Nanobody mutations at an acidic surface of EF-hand calcium binding domain 2

The surface that the nanobody covered was largely helical and rich in carboxylates, with a methionine and an arginine among them and a valine from near the N-terminus at one side. It belonged to EF-hand calcium binding domain 2 from Percomorphaceae fishes, and the sequence used may be a single domain of that protein. All structures here were computed, and candidates were judged on their predicted interfaces, with no affinity ever measured.

Target: MAENTSTAVSDVHKKIKAAFEAFDYQSNSTVDVREIGTIVYSLGCFPSRTELHDFLTEVGEDHTGCVHLDRFLPAMTEVLMENRFPPVSEVTLLQAFEVLDKEKKGYLESEELTKYLTQEASNKIKQKNNK

Starting nanobody: QVQLVESGGGLVQPGGSLRLSCAASGITISGSGMGWYRQAPGKQRELVARSRSSGYLNYADSVKGRFTISRDNDKSTVYLQMNSLKPEDTAVYYCNISWYNYETDTYEQSWGQGTQVTVSS

Predicted complex (target, then binder):
């Protein structure tokens, strides 16, 4: 595939650093490994559970359970530039509802819709993950 | 410019082995992501194995335990050892390399032309 886009890698790095820094509470270029999934999703990537696990193993965590920016940045740049974890539209909708539900107590008007989308997205995800 | 030349494909019986090679010219492969993808007729291209720029190795579930990716940085070559081949492994296998070009501030990829692997009795 041709990579003749106008998007500079330095701009991609800025986006990744900004997303990472939002969870770098100690301001020491580390985040808790449990936050990496949220960071990845905030950057518009939607790995399966198995894919996220492999990615976390790739970037590695230290003995305190933290991921370092100098390991995360090059790996995440590769994810974005190679479109490694593209969204599945149903999974994207499900994840958006999950974020909104956390912030908006009982968006129940969407409860039936969320269950419907979750069932279809879950079936597709289980097919990928089980093979 | 970066050029990739695959070799090692061919016709093999089920249970057989093949070793694919991908020689890169015009780039030093240390620090680059390199790997193998395959595409069967009528199917989407899928990852087979990739040596990430981090050094981490990814394998498709369907090939784990049977295929091994390795690289020789001195020869600028990546290899795919394919053992216990099955008819479903039949596909065109493509080599891919990716790297950051700091002079142009671009992330670049190059693909080989592909080498056919056919597993048939």
């Amino acid at each position: 595939m041709a990579e003749n886009t106008s998007t500079a890698v330095s701009d991609v790095h800025k986006k990744i650093k900004a997303a990472f820094e939002a969870f770098d509470y100690q301001s020491n270029s580390t985040v808790d490994v449990r936050e990496i999934g949220t960071i990845v999703y905030s950057l518009g990537c939607f790995p399966s559970r198995t894919e996220l696990h492999d990615f976390l193993t790739e970037v590695g965590e230290d003995h305190t359970g933290c991921v370092h920016l100098d390991r995360f940045l090059p790996a995440m740049t590769e994810v974005l530039m190679e479109n490694r974890f593209p969204p599945v539209s149903e999974v994207t909708l499900l994840q958006a509802f999950e974020v909104l539900d956390k912030e908006k107590k009982g968006y129940l008007e969407s409860e039936e819709l969320t269950k419907y989308l979750t069932q279809e997205a879950s079936n597709k995800i289980k097919q990928k993950n089980n093979k | 410019q970066v050029q990739l030349v695959e070799s090692g494909g061919g016709l093999v019986q089920p249970g057989g082995s093949l070793r694919l090679s991908c020689a890169a010219s015009g780039i030093t492969i240390s620090g680059s992501g390199m790997g193998w993808y395959r595409q069967a007729p009528g199917k989407q291209r899928e990852l087979v194995a990739r040596s990430r720029s981090s050094g981490y190795l990814n394998y498709a579930d369907s090939v784990k335990g049977r295929f091994t990716i390795s690289r020789d940085n001195d020869k600028s070559t990546v290899y795919l050892q394919m053992n216990s081949l099955k008819p479903e492994d039949t596909a065109v296998y493509y080599c891919n390399i990716s790297w950051y070009n700091y002079e142009t501030d671009t992330y670049e990829q190059s693909w080989g032309q592909g080498t056919q692997v056919t597993v048939s009795s």

Residues are numbered sequentially along each chain, with no antibody numbering scheme. In the starting model, the binder's CDR2 lay across target Asp54, Thr57, Glu58, Glu78, Glu82 and Arg84, while CDR3 reached target Val9, Ser10, Met81 and Glu82. A script chose the mutations and applied them to the running best, initially this starting design.

1. Thr104Arg, in CDR3, gave a better predicted binder. Neither the threonine nor the arginine kept up any contact with the target, so the contacts did not explain the gain. Added positive charge may have suited the acidic surface from a distance. The mutation was carried forward into the running best.

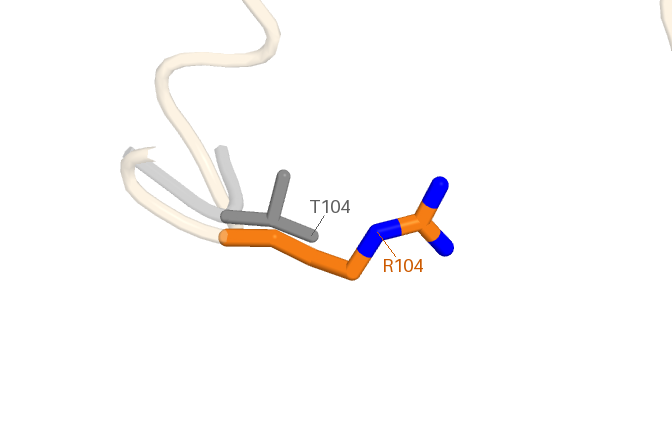
Thr104Arg, with the old side chain gray and the new one orange; target residues are blue in these close-ups, but none is near enough to be drawn here. Throughout, dashed lines are the polar contacts of just the one model drawn; some don't hold up in repeat predictions, and the text doesn't count them.

2. Gly33Leu in CDR1, with Tyr100Lys and Tyr107Leu in CDR3, made a far poorer predicted binder and was dropped. Binder Gly33 had grazed target Glu78, and Tyr100 had rested against target Val9. Binder Tyr107 had covered target Met81 and Glu82, hydrogen bonding to the latter. Leucine could not supply that bond, and lysine was a less natural partner for valine. However, the candidate could not be placed reliably on the target, and no single mutation could be blamed.

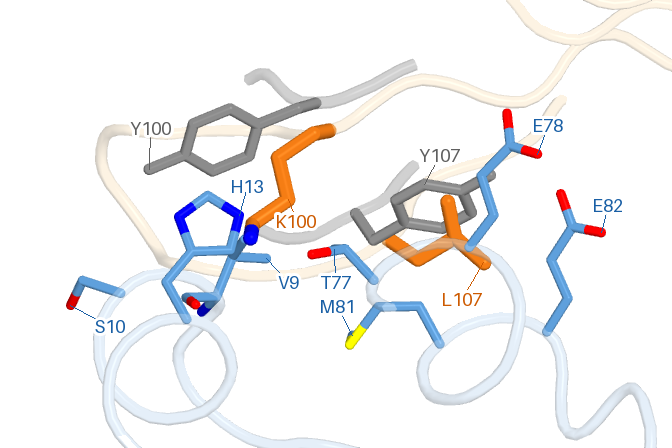
Tyr107Leu and Tyr100Lys laid onto the earlier design's pose, with target Val9, Glu78, Met81 and Glu82 among the residues drawn.

3. With Ser54Tyr in CDR2 and Ser98Lys in CDR3, predicted binding was much poorer, and neither was kept. The binder's Ser54 had hydrogen bonded to target Glu58, and its Ser98 to target Glu82. The candidate had no trustworthy binding mode. Lysine near a glutamate looked attractive on charge alone, but either larger side chain may have been too big for a space that a serine had occupied.

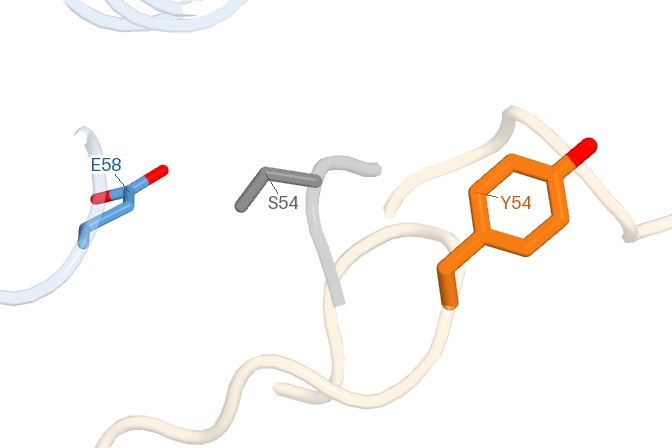
Ser54Tyr laid onto the earlier design's pose, beside target Glu58.

4. Tyr56Lys in CDR2 and Tyr107Arg in CDR3 together produced a far poorer predicted binder, leaving the running best unchanged. Binder Tyr56 had lain along target Asp54, Thr57 and Glu58 and hydrogen bonded to the Asp54 backbone, while Tyr107 had covered target Met81 and Glu82. No dependable complex emerged. Positive charge apparently could not replace the broad contact of these rings, although the pair did not show which loss mattered.

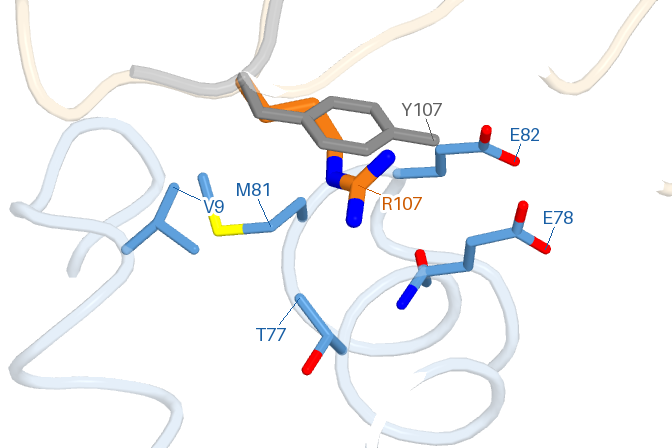
Tyr107Arg laid onto the earlier design's pose, with target Val9, Thr77, Glu78, Met81 and Glu82.

5. The candidate carrying Gly33Arg in CDR1 and Arg52Thr in CDR2 was a much poorer predicted binder and was discarded. Binder Arg52 had touched target Glu58 and Arg84 and formed a salt bridge with Glu82, at the price of sitting near the like charge of Arg84. The new complex was too uncertain to interpret. Threonine was probably too short to span that patch, and arginine at position 33 may have crowded target Glu78.

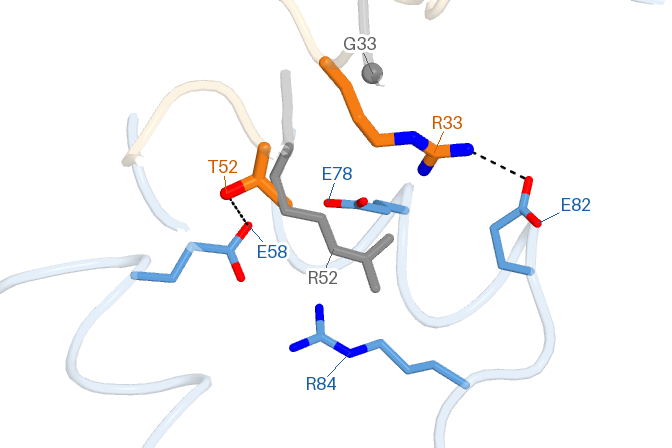
Arg52Thr and Gly33Arg, with target Glu58, Glu78, Glu82 and Arg84.

6. Arg52Tyr in CDR2, with Ser98Gly and Gln109Arg in CDR3, yielded a better predicted binder. The pose shifted. Binder Tyr52 settled against target Glu78, Glu82 and Arg84 and hydrogen bonded to the Glu82 backbone, giving up the old salt bridge but also the likely repulsion from Arg84. Binder Gly98 lost the serine's hydrogen bond and only brushed target Glu82. Where Gln109 had made no lasting contact, binder Arg109 formed a salt bridge with target Glu82, a hydrogen bond to the Met81 backbone and a backbone pairing with Thr5.

   Elsewhere, binder Tyr56 traded target Thr57 for Arg84, and binder Asp105 lost its hydrogen bonds to target Ser10. Supplying positive charge to Glu82 from a different position plausibly helped, but the credit belonged to the set. All three mutations entered the running best.

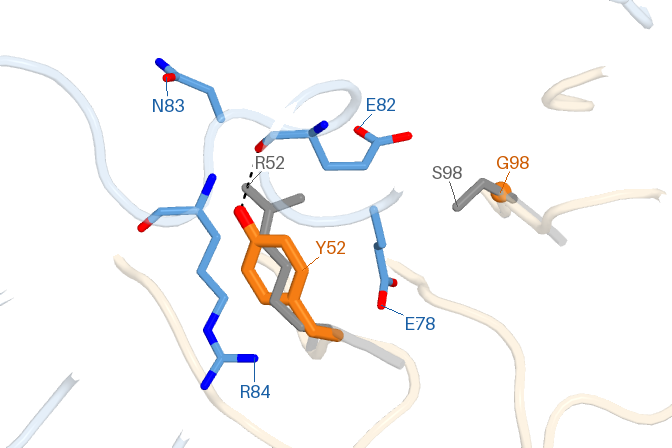
Arg52Tyr and Ser98Gly, with the old binder laid onto the new pose near target Glu78, Glu82, Asn83 and Arg84.

7. Thr28Asp and Met34Ala, both in CDR1, made for a better predicted binder. Neither position engaged the target persistently, before or after. The hydrogen bond to target Asn4 passed from binder Ser110 to the backbone of framework Trp111, a small change that hardly accounted for the result. An indirect effect on loop shape was possible, and both mutations were carried forward.

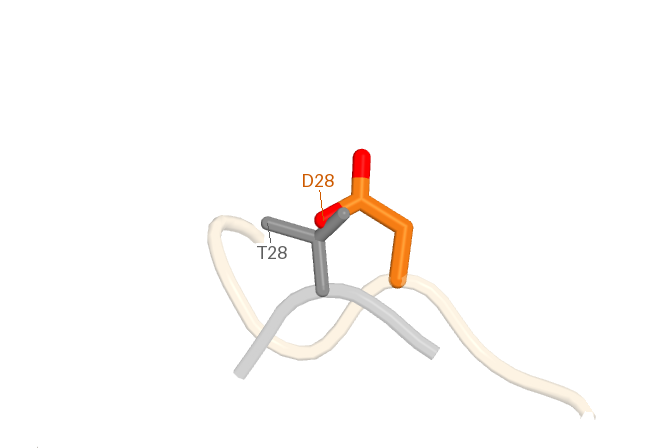
Thr28Asp, with no target residue near enough to be drawn.

8. After Leu57Thr in CDR2, the candidate was about as good a predicted binder as the running best. Both side chains stayed clear of the target, which probably explained why a smaller, more polar residue was tolerated. The running best retained leucine.

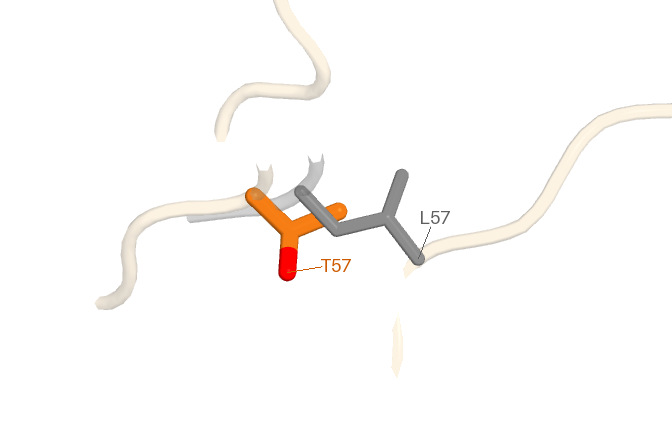
Leu57Thr, with no target residue within drawing range.

9. Ser53Thr, in CDR2, resulted in a poorer predicted binder and was not adopted. Like the serine, binder Thr53 hydrogen bonded to target Glu78 through both backbone and side chain. Bonds to the target's N-terminal segment were rearranged: binder Thr106 gained one to Ser6, Ser110 regained Asn4, and the Trp111 backbone moved from Asn4 to Glu3. These changes offered no clear explanation, though the extra methyl group may have fitted awkwardly in a close approach to Glu78.

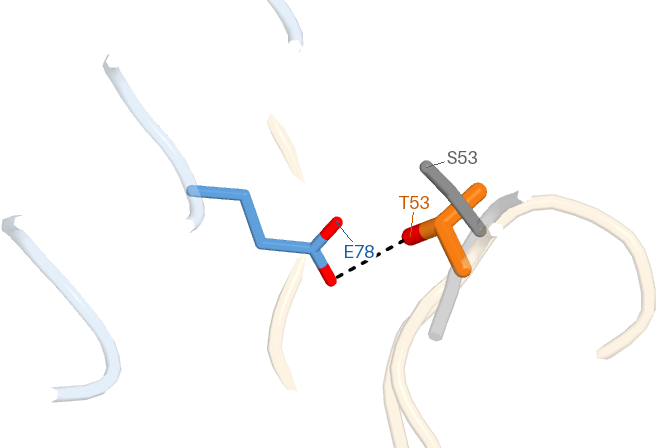
Ser53Thr beside target Glu78.

10. Combining Arg50Asn in CDR2 with Thr106His in CDR3 gave a far poorer predicted binder, which was set aside. Binder Arg50 had leaned against target Glu82 and formed a salt bridge with it, while Thr106 had fitted against target Thr7 and Ala8. The model found no convincing placement for the candidate. Asparagine lacked arginine's charge and reach, making the lost salt bridge a reasonable suspect, but the bulkier histidine could also have been responsible.

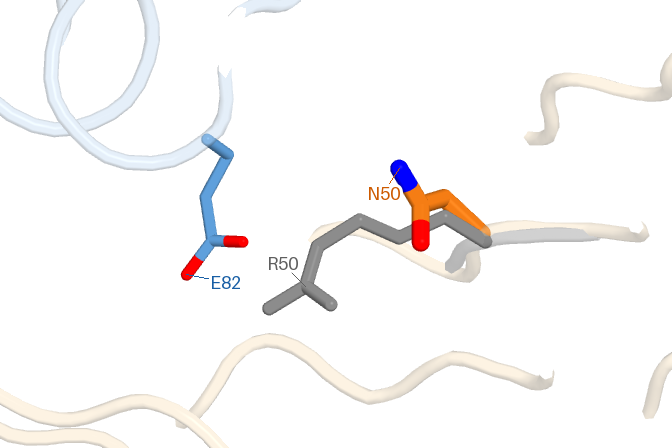
Arg50Asn laid onto the earlier design's pose, next to target Glu82.

11. A much poorer predicted binder came from Gly33Tyr in CDR1 and Tyr52Asn in CDR2, and the running best stood. Binder Gly33 had skimmed target Glu78, and the Tyr52 ring had lain against target Glu78 and Arg84. The candidate's position on the target was unresolved. Asparagine offered less surface than tyrosine, and a ring at position 33 may have lacked room. Leucine, arginine and tyrosine there had each accompanied a large loss, always alongside other mutations.

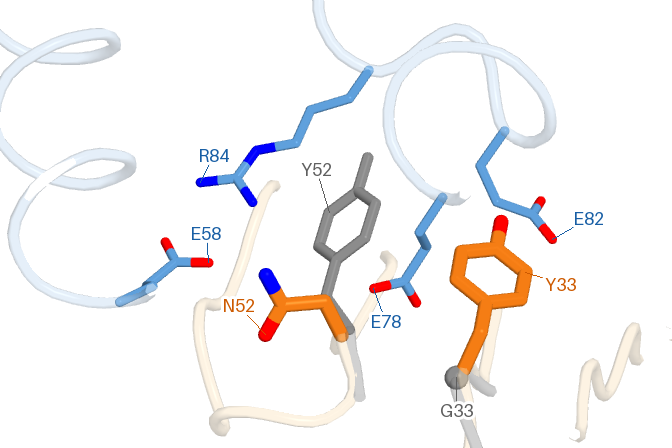
Tyr52Asn and Gly33Tyr laid onto the earlier design's pose, with target Glu58, Glu78, Glu82 and Arg84.

12. Tyr52Phe and Tyr56Trp, both in CDR2, left the candidate neither a better nor a poorer predicted binder to any clear degree. Binder Phe52 kept target Glu78 and Arg84 and added Glu82, suggesting that the ring mattered more than the hydroxyl. Binder Trp56 kept target Asp54 and Arg84 but exchanged Glu58 for Glu51. Binder Asn58 gained a hydrogen bond to the target's Arg84 backbone, and Tyr107 reached target Val9, while contacts with target Asn4, Ser6 and Thr7 were lost. Gains and losses may have balanced, and the tyrosines stayed.

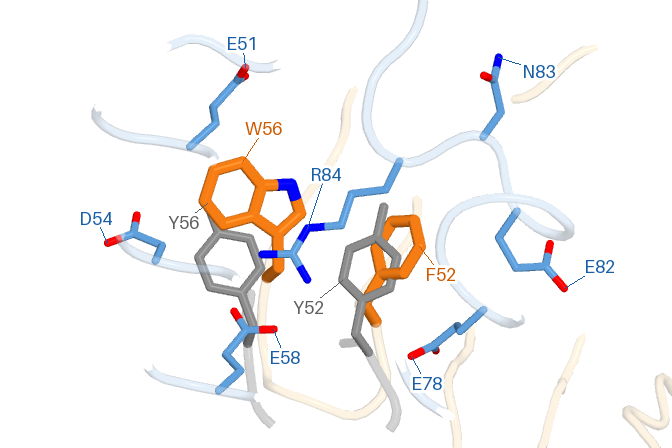
Tyr52Phe and Tyr56Trp, with target Glu51, Asp54, Glu58, Glu78, Glu82 and Arg84 among the residues drawn.

13. Tyr56Phe alone, in CDR2, was a poorer predicted binder and was not retained. The phenylalanine touched the same target residues as the tyrosine: Asp54, Glu58 and Arg84. Binder Trp111 lost its bond to target Asn4, but that had also happened in candidate 12 without a net cost. The contacts therefore left the result unexplained. This charged patch may have preferred a ring bearing a polar group, as tyrosine and tryptophan both do.

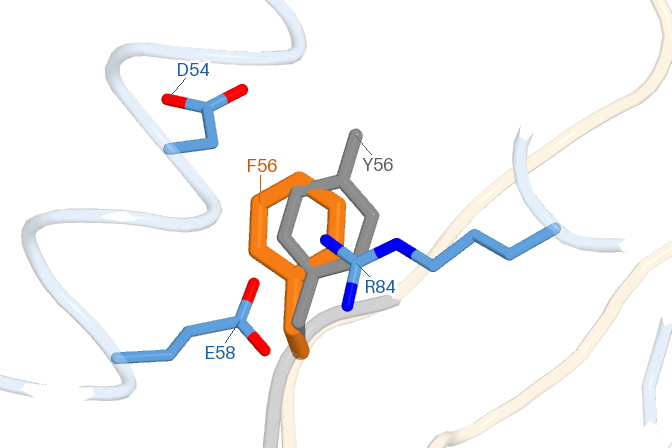
Tyr56Phe against target Asp54, Glu58 and Arg84.

14. Ser54Asn in CDR2, plus Thr106Val and Arg109Ser in CDR3, made a far poorer predicted binder, and all were discarded. Binder Asn54 preserved the serine's contact and hydrogen bond with target Glu58. Binder Val106 left target Thr7 and Ala8 and only grazed Val9 and His13. Binder Ser109 lost the salt bridge to target Glu82 and the backbone pairing with Thr5. Binder Tyr107, Glu108 and Trp111 also gave up contacts with target Thr7, Ser6 and Asn4, respectively, despite new hydrogen bonds elsewhere to target His13 and Glu51. The CDR3 mutations seemed the likelier cause, though neither was tested alone.

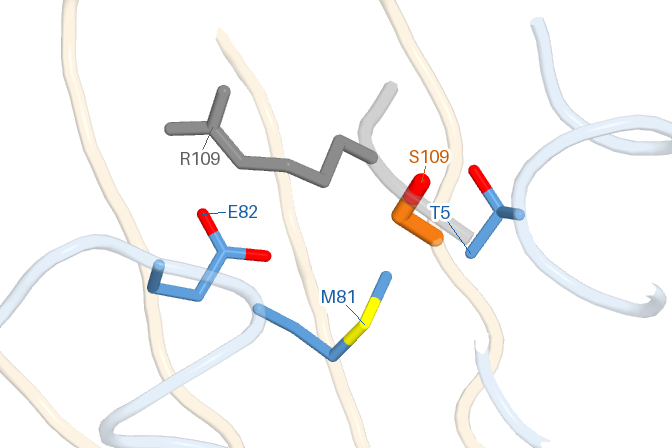
Arg109Ser, with target Thr5, Met81 and Glu82.

15. With Ser53Glu in CDR2, the candidate became a far poorer predicted binder and was rejected. Binder Glu53 kept the backbone hydrogen bond to target Glu78 but replaced the serine's side-chain bond with a carboxylate close to that glutamate. Binder Arg50 gained a salt bridge to target Glu78 and Arg109 touched target Met81, while contacts with target Asn4, Ser6 and Thr7 disappeared. Charge repulsion, added to greater bulk at a site where even threonine had cost something, was the likely explanation.

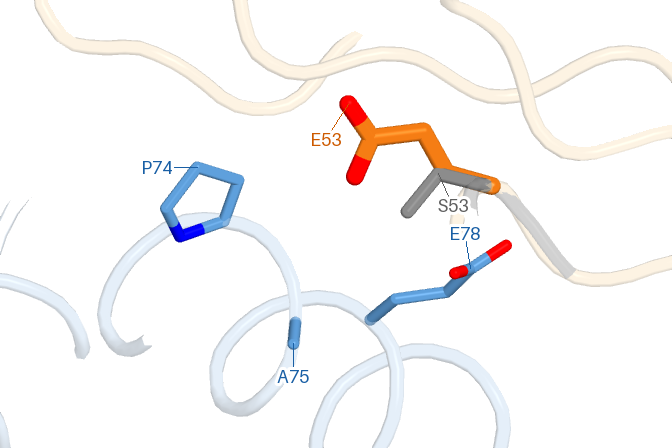
Ser53Glu, with the old binder laid onto the new pose beside target Pro74, Ala75 and Glu78.

The best design overall was candidate 7, carrying Thr28Asp, Met34Ala, Arg52Tyr, Ser98Gly, Thr104Arg and Gln109Arg. It was a far better predicted binder than the starting nanobody, although its modelled interface was only moderately confident.

Final nanobody: QVQLVESGGGLVQPGGSLRLSCAASGIDISGSGAGWYRQAPGKQRELVARSYSSGYLNYADSVKGRFTISRDNDKSTVYLQMNSLKPEDTAVYYCNIGWYNYERDTYERSWGQGTQVTVSS

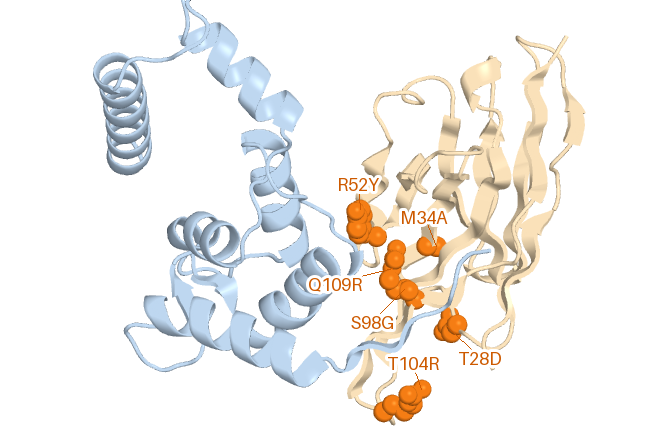
The whole final complex, with the target pale blue, the binder pale orange and side chains that differ from the start as orange spheres.

The predictions favored a binder that engaged both the target's acidic helices and its N-terminal strand. Target Glu82 was met by the binder's Arg50 and Arg109 and by Tyr107, which also covered target Met81. Target Glu78 and Glu58 took hydrogen bonds from binder serines 53 and 54, with serine the best of the residues tried at 53. Around target Arg84, the models favored an aromatic ring at binder position 52 and a ring with a polar group at 56. Along the strand, binder Asp105, Tyr107 and Arg109 paired their backbones with target Val9, Thr7 and Thr5, supported by Tyr100 against Val9, Thr106 against Thr7 and Ala8, and Trp111 near the target's N-terminus.

The clearest things to avoid, from single mutations, were a carboxylate or extra bulk at binder position 53 and phenylalanine at 56. Combined mutations argued less firmly against enlarging Gly33, shortening the side chains at 50, 52 or 109, and replacing the interface tyrosines with lysine or arginine merely because the target was acidic.